# Side-chain edits in a minibinder against formylmethanofuran dehydrogenase subunit E

Our target was formylmethanofuran dehydrogenase subunit E from Bacillota: MCMEKTPWEKAIEFHGHVCPGLATGYRVSEIALKHLAELRSPDEELLAIVENDACGVDAVMVMTGCTLGKGNLIYRDRGKQVYTFGSRNANRALRISVNGATLHKPNPEMAELRSKVFGGTATEEEKAKFQLAQGRRVEQILHMPEEEFCKVEQIDFQFPSKARIFPSVQCARCGEYVMEPRSRVRDGEFVCLDCFEDYTRGW

Our starting design was a 76-residue minibinder: GPLTDEEFAEEFLEYFKRNFGLPEDYLRELLAVIMESKSEEEFEERMARVIARNAKYANEFAVELFMAFFARYRER

Structure prediction before any mutation:
Amino acid sequence: MCMEKTPWEKAIEFHGHVCPGLATGYRVSEIALKHLAELRSPDEELLAIVENDACGVDAVMVMTGCTLGKGNLIYRDRGKQVYTFGSRNANRALRISVNGATLHKPNPEMAELRSKVFGGTATEEEKAKFQLAQGRRVEQILHMPEEEFCKVEQIDFQFPSKARIFPSVQCARCGEYVMEPRSRVRDGEFVCLDCFEDYTRGW
Amino acid sequence: GPLTDEEFAEEFLEYFKRNFGLPEDYLRELLAVIMESKSEEEFEERMARVIARNAKYANEFAVELFMAFFARYRER
């Protein structure tokens, strides 16, 4: 018999690992969907801007249906726990910023346990202690009052237009095909970013 | 509504047997810790020992869910 999974269980299954970062993204998504129910029709396409690539982004994808492949999840590499949600044609969005004091509490004991666990030197009790502490942190995040967890703002904002479909071009150096806007031109030839960056040595 | 102790235990056993294949005697040992612990410190210490004794059933997802069930039990 098939058991219905909760949204949190679906996020864990998708991500393949349980961590406080996943719980953070889950809570952001839960809060966002609650507030968005008051701001938009449910049949409007939802878009998300995530300002980090941490574990919580997987929970955002599962909870909201915003994904890289659909083009309705947009990554901005800022390293911030900030998430912006809205509809493509709206000129307002919901901005959620997670409380940094909540996320950045130092825990030297946890850091030591993590090092032992991933370094392969932890005892079975140390492994269990690490996993229980991770679970404790997850439960704290999942149940933290919204006002303690994050700031929610409505902002004036317009999401970018839906991306055009572009043909691919062949890289003159490696022969791989790349979408035209992600290519560069050098000496009259298309090259991929990897082959272009070899001249500048960038990552 | 709030679950009785018997309803909680049945849900716990059914969930972990079905989803993780964990043996009933191990799960009942975990239940005893969940229901008897008076603080998070006591819970973590006792749970770590039970889990370590049953290391052949180690599962990181299950351990997080033990914490979730403990939190639910305490809130009732």
């Amino acid at each position: 018999m098939c058991m219905e999974k909760t949204p949190w269980e679906k996020a864990i299954e998708f991500h393949g690992h349980v961590c406080p970062g996943l719980a953070t993204g889950y809570r952001v998504s839960e809060i966002a969907l609650k507030h968005l129910a008051e701001l938009r029709s449910p049949d409007e396409e939802l878009l998300a801007i995530v300002e980090n690539d941490a574990c919580g982004v997987d929970a955002v994808m599962v909870m909201t249906g915003c994904t890289l492949g659909k083009g309705n999840l947009i990554y901005r590499d800022r390293g911030k726990q900030v998430y912006t949600f809205g509809s493509r044609n709206a000129n307002r969005a919901l901005r959620i910023s997670v409380n940094g004091a909540t996320l950045h509490k130092p825990n030297p004991e946890m850091a030591e346990l993590r090092s032992k666990v991933f370094g392969g030197t932890a005892t079975e009790e140390e492994k269990a202690k690490f996993q229980l502490a991770q679970g404790r942190r997850v439960e704290q995040i999942l149940h933290m009052p919204e006002e303690e967890f994050c700031k929610v703002e409505q902002i004036d904002f317009q999401f970018p237009s839906k991306a055009r479909i572009f043909p691919s071009v062949q890289c003159a150096r490696c022969g791989e095909y790349v979408m035209e806007p992600r290519s560069r031109v050098r000496d009259g030839e298309f090259v991929c970013l990897d082959c272009f960056e070899d001249y500048t040595r960038g990552w | 509504g709030p679950l009785t102790d018997e309803e909680f235990a049945e849900e716990f056993l059914e969930y972990f047997k079905r989803n993780f294949g964990l043996p009933e005697d191990y799960l009942r040992e975990l239940l005893a810790v969940i229901m008897e612990s008076k603080s998070e410190e006591e819970f973590e210490e006792r749970m770590a020992r039970v889990i370590a004794r049953n290391a052949k059933y180690a599962n990181e997802f299950a351990v997080e869910l033990f914490m979730a069930f403990f939190a639910r039990y305490r809130e009732r």

The site on the target had two parts: E9 and I12 with the following loop of G16, H17 and V18, and a helical stretch from E124 to E139. The binder faced them mainly with helices 3 and 4. Every structure and every effect on binding was computed, not measured. Each step edited the best design so far, the parent, and was compared with it.

1. We began with E60R in binder helix 4, where the glutamate only grazed target H17 and Q131. The predicted binding call was a loss, and the parent stayed. The variant could not be placed reliably on the target, so there were no contacts to explain why.

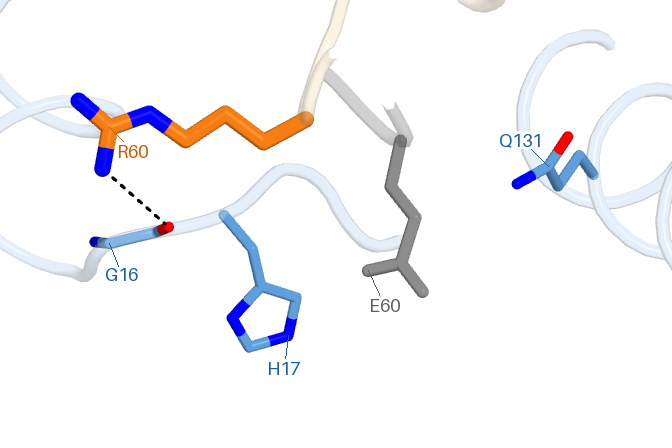
E60R beside target G16, H17 and Q131, with the old side chain gray, the new one orange and target residues blue. These views use one predicted model apiece and draw its polar contacts as dashes; some don't hold up in repeat predictions, and the text doesn't count them.

2. Next came E60P/F61E/V63Y, all in helix 4. E60 had brushed target H17 and Q131, F61 had rested on target I12, G16, H17 and V18, and V63 on target Q131 and L132. Modelled binding deteriorated, and the edits were dropped. P60 met target Q131, E61 kept only target I12 and V18, and Y63 retained the valine's partners. Binder E40 lost its salt bridge to target R136, and binder E64 its contact with target V18. No single edit could be blamed.

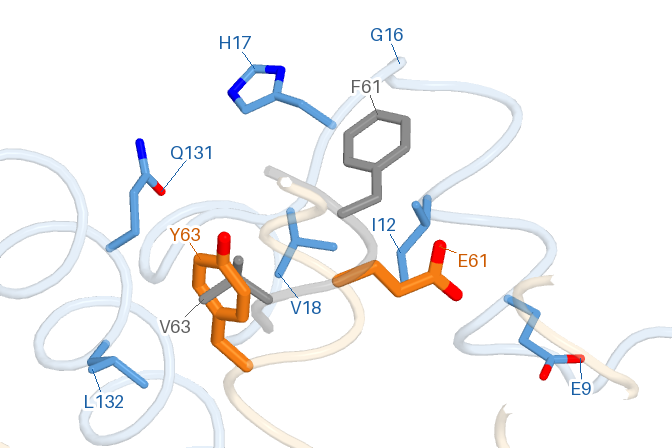
F61E/V63Y with target E9, I12, G16, H17, V18, Q131 and L132.

3. Y15H, in helix 1, replaced a tyrosine that hydrogen-bonded to target E9. From what the model said, it likely enhanced binding, and this became the parent. H15 made no lasting target contact, while binder E60 settled against target H17. Those contacts did not readily explain the gain.

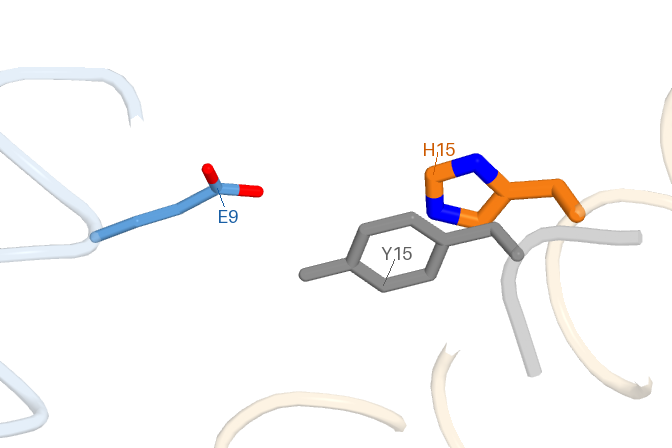
Y15H with target E9.

4. F61N removed a helix 4 ring that, in this parent, lay against target E9, I12 and V18. The predicted direction for binding was upward, and the edit was kept. N61 touched target I12, H17 and V18 and hydrogen-bonded to the backbone of G16 and V18. Binder H15 gained a hydrogen bond to target E9, and binder E60 and E64 reached target Q131 and W8, respectively. A small polar group probably suited the loop's exposed backbone better than a hydrophobic ring.

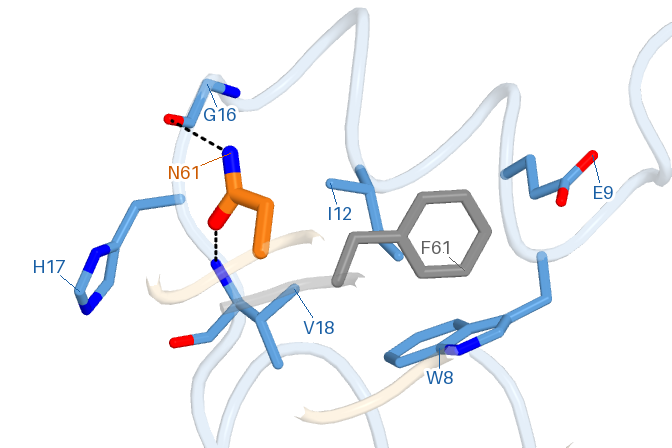
F61N with target W8, E9, I12, G16, H17 and V18.

5. E64K reversed a charge in helix 4. The glutamate had hydrogen-bonded to target W8, touched V18, G135 and V138, and sat near the target's acidic E139. The computed call was a gain in binding, and the edit was carried forward. K64 hydrogen-bonded to the backbone of target V18 and lay along V18, Q131, Q134 and G135. Binder L65 shifted from target E9 to V18, while binder H15 and N61 let go of target E9 and I12. Relief of charge repulsion and the new backbone bond plausibly both helped.

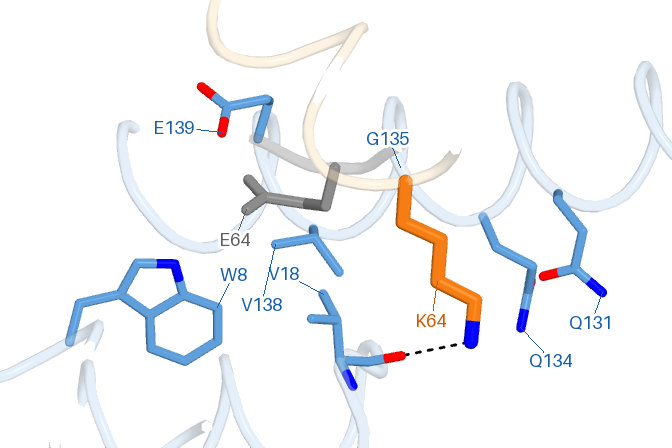
E64K with target W8, V18, Q131, Q134, G135, V138 and E139.

6. N61L replaced the asparagine that bonded to the backbone of target G16 and V18 and touched H17. Predicted binding deteriorated, so N61 stayed. Leucine touched only target V18. Binder K64 and L65 lost target Q134 and V18, respectively, though binder M67 gained target L132. With size nearly unchanged, the likely problem was a nonpolar group facing polar backbone.

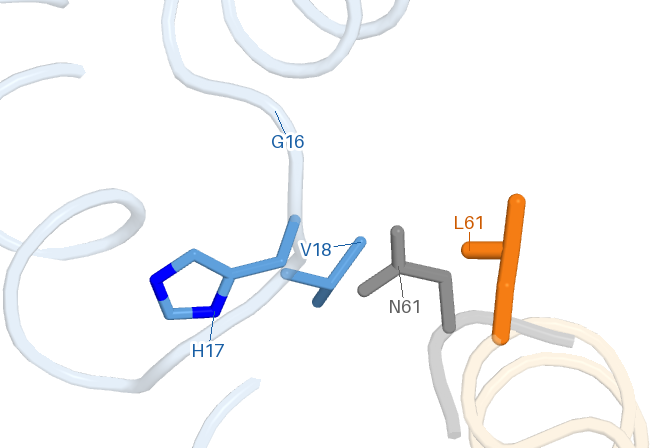
N61L with target G16, H17 and V18.

7. E60P now came alone, replacing a glutamate that leaned on target Q131. According to the model, it likely had no effect on binding, and the parent stood. Proline kept that contact, and binder M67 picked up target L132. This pointed toward the other two edits as the trouble in step 2, although the parent had since changed.

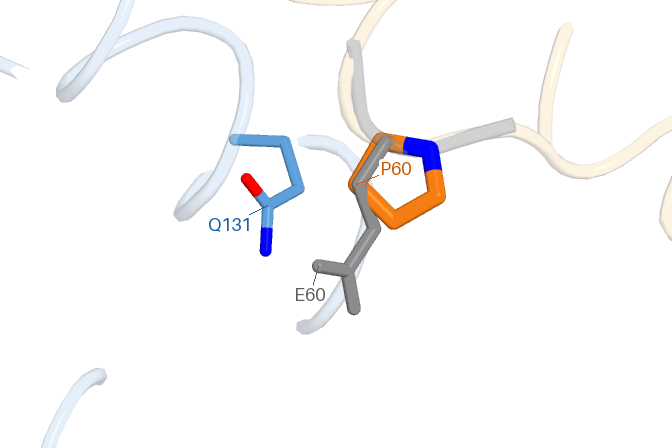
E60P with target Q131.

8. R18V, in binder helix 1, removed an arginine that scarcely reached target M3. Computed binding moved in neither direction, and the edit was left behind. The valine had no persistent target contact, suggesting that this position contributed little.

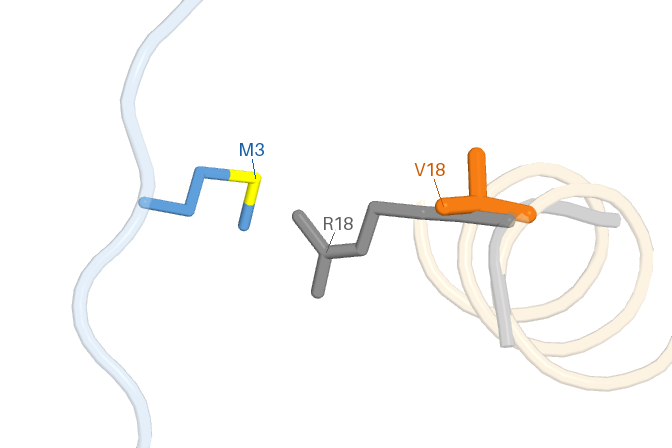
Binder edit R18V with target M3.

9. N61T again replaced the asparagine bonded to the backbone of target G16 and V18. The predicted binding call was no change, and N61 remained. Threonine only skimmed target I12, G16, H17 and V18, while binder M67 gained target L132 and binder L65 lost target V18. So those hydrogen bonds seemed dispensable, and being small, neutral and polar may have mattered more.

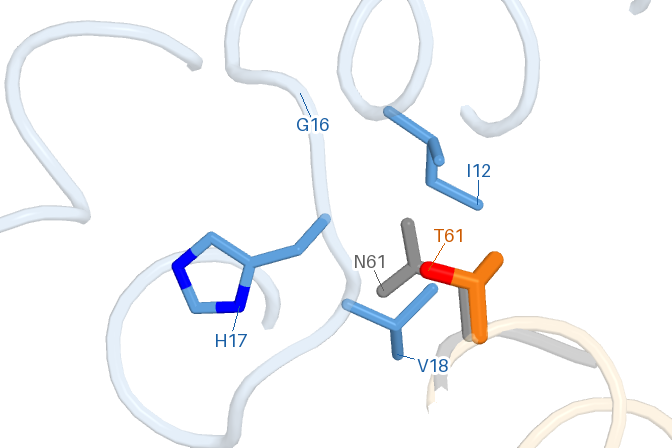
N61T with target I12, G16, H17 and V18.

10. A48N took us to helix 3, where the alanine sat against target K129. Modelled binding deteriorated sharply, and the edit was discarded. Yet N48 touched target E125 and K129 and hydrogen-bonded to the backbone of both. The added contacts did not explain the loss; perhaps a larger polar group was costly to bury where the helices came close.

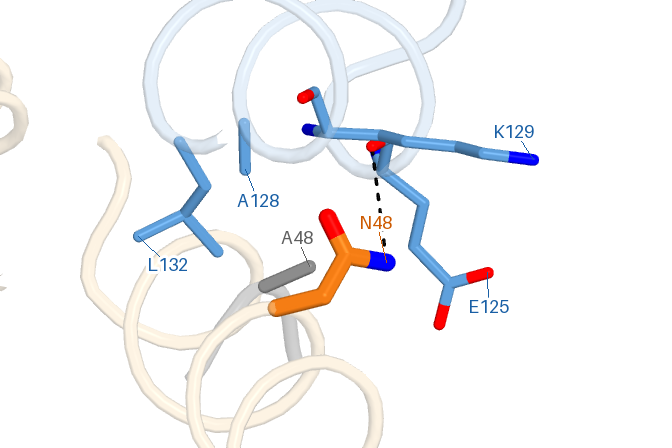
A48N with target E125, A128, K129 and L132.

11. H15Y/A71V/E75Q restored the helix 1 tyrosine and changed two residues late in helix 4. H15 had grazed target E9, A71 had grazed target E139, and E75 had no regular target partner. The model indicated that the trio likely enhanced binding, and all three entered the parent. V71 rested against target E139, Y15 only brushed target E9, and Q75 stayed free, while binder M67 gained target L132. Closer packing or less negative charge may have helped, but no edit was tested alone.

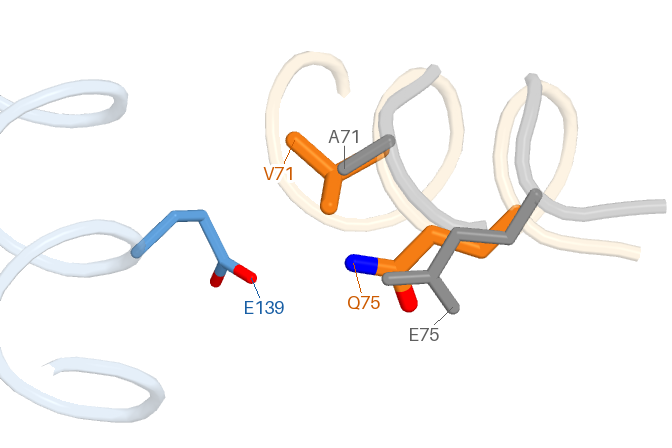
A71V/E75Q with target E139.

12. E44L, in helix 3, removed a salt bridge to target R136. The predicted direction for binding was flat, so the parent stayed. L44 met target L132, binder M47 lost that contact, and binder E40 took over the bridge. These exchanges may have cancelled out.

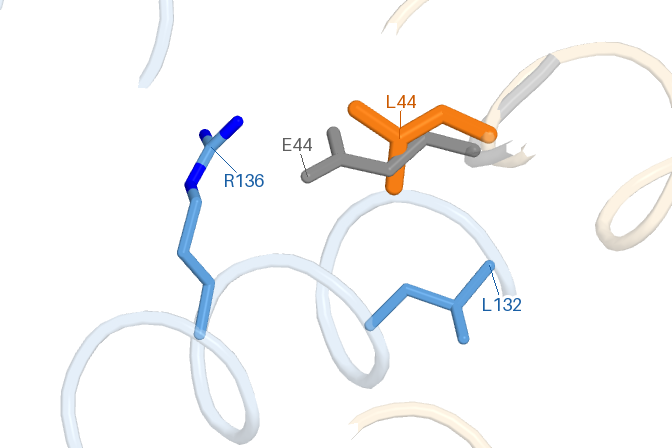
E44L with target L132 and R136.

13. V63R replaced the helix 4 valine lying against target Q131 and L132. The computed call was a large loss of binding, and V63 stayed. No reliable arrangement of the complex emerged. Judging from the parent, a long charged side chain probably fitted poorly against the target's leucine.

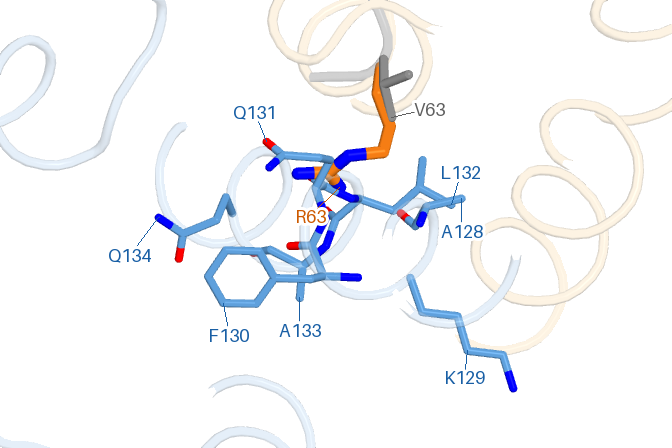
V63R laid onto the parent's pose, with target A128, K129, F130, Q131, L132, A133 and Q134.

14. K64H replaced a lysine that now hydrogen-bonded to target Q131 and the V18 backbone, and also touched Q134 and G135. Predicted binding deteriorated, and K64 was retained. Histidine touched only target V18, which binder L65 no longer reached. Shorter and mostly uncharged, it probably could not span both parts of the site.

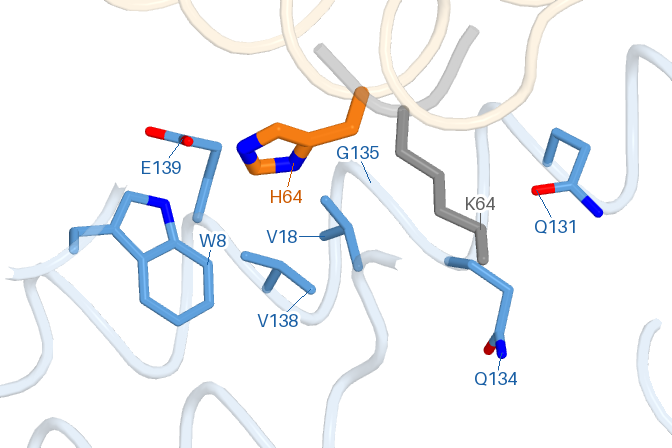
K64H with target W8, V18, Q131, Q134, G135, V138 and E139.

15. E45Q neutralized a helix 3 glutamate that formed a salt bridge with target K129 but also sat near target E125. From what the model said, binding was likely unaffected, and the parent stood. Q45 held no stable target contact. Losing an attraction and a repulsion together plausibly evened out.

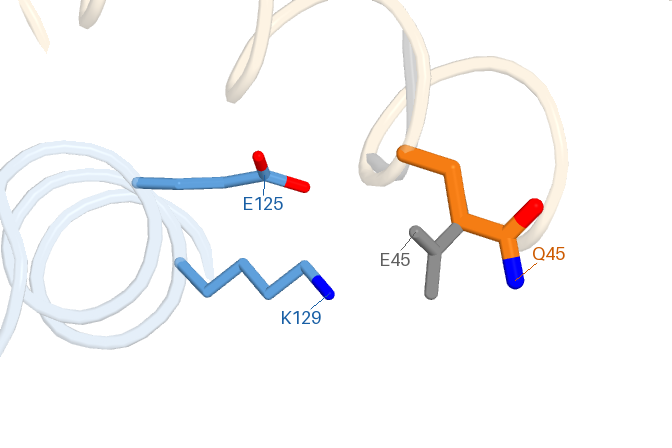
E45Q with target E125 and K129.

16. K64R exchanged the lysine spanning target V18, Q131, Q134 and G135. Computed binding went neither up nor down, so K64 remained. Arginine reproduced those contacts and both hydrogen bonds, supporting the idea that length and a positively charged donor were what counted.

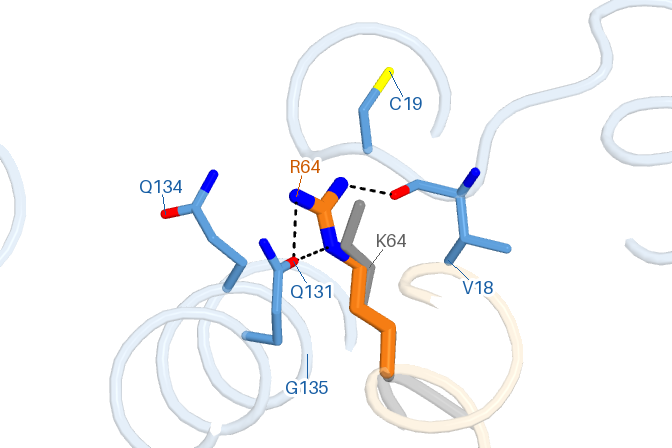
K64R with target V18, C19, Q131, Q134 and G135.

17. E60S shortened the helix 4 residue resting on target Q131. The predicted binding call was no change, and the parent stayed. Serine kept the contact, which apparently needed neither glutamate's length nor its charge.

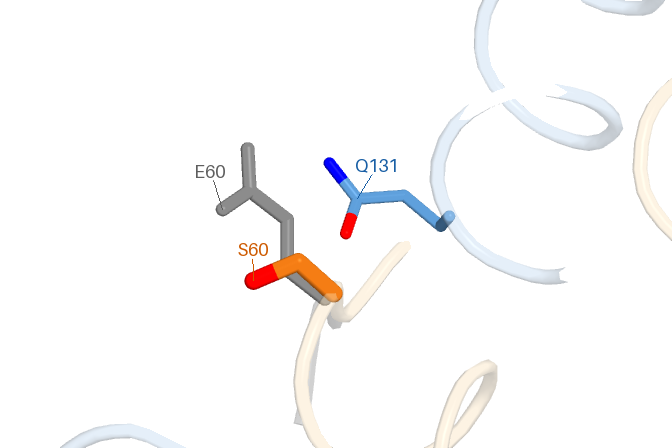
E60S with target Q131.

18. E60N replaced the same glutamate beside target Q131. Modelled binding remained comparable, and the edit was not adopted. Asparagine also met target Q131. This position seemed tolerant, with arginine the exception among its single edits.

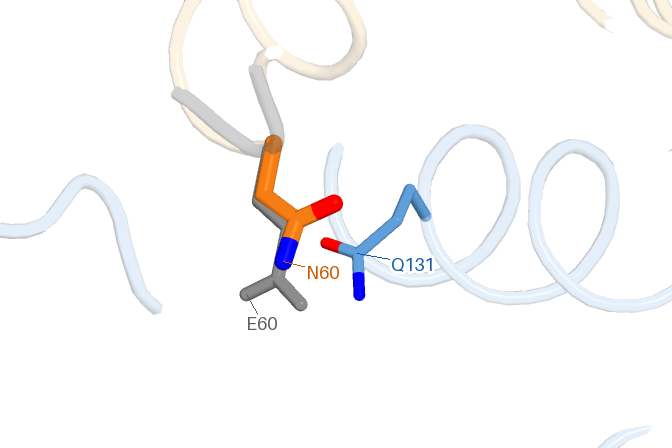
E60N with target Q131.

The best design overall came from step 11. It differed from the start by F61N/E64K/A71V/E75Q and was predicted to bind far better: GPLTDEEFAEEFLEYFKRNFGLPEDYLRELLAVIMESKSEEEFEERMARVIARNAKYANENAVKLFMAFFVRYRQR

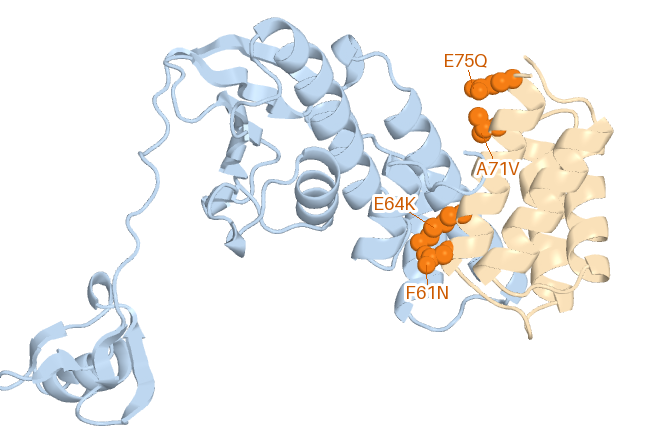
The whole final complex, with the target pale blue, the binder pale orange and side chains that differ from the start as orange spheres.

So what did this target want? The predictions favored a helix 4 that joined the two parts of the site. At binder position 61, that meant a small, neutral polar residue, asparagine or threonine, facing the target's G16 to V18 loop. At 64, it meant lysine or arginine, reaching from the backbone of target V18 to Q131, Q134 and G135.

Around those, the favored design surrounded target L132 with the binder's hydrophobic F43, M47, I51, V63 and M67, and kept a small alanine at 48 against target K129. Binder V71 met target E139, though it was favored only as part of a combination. Binder positions 18, 44, 45 and 60 allowed some freedom, and the preference at 15 remained unsettled.

The predictions argued most strongly against asparagine at binder position 48 and arginine at 63, and also against phenylalanine or leucine at 61, glutamate or histidine at 64, and arginine at 60.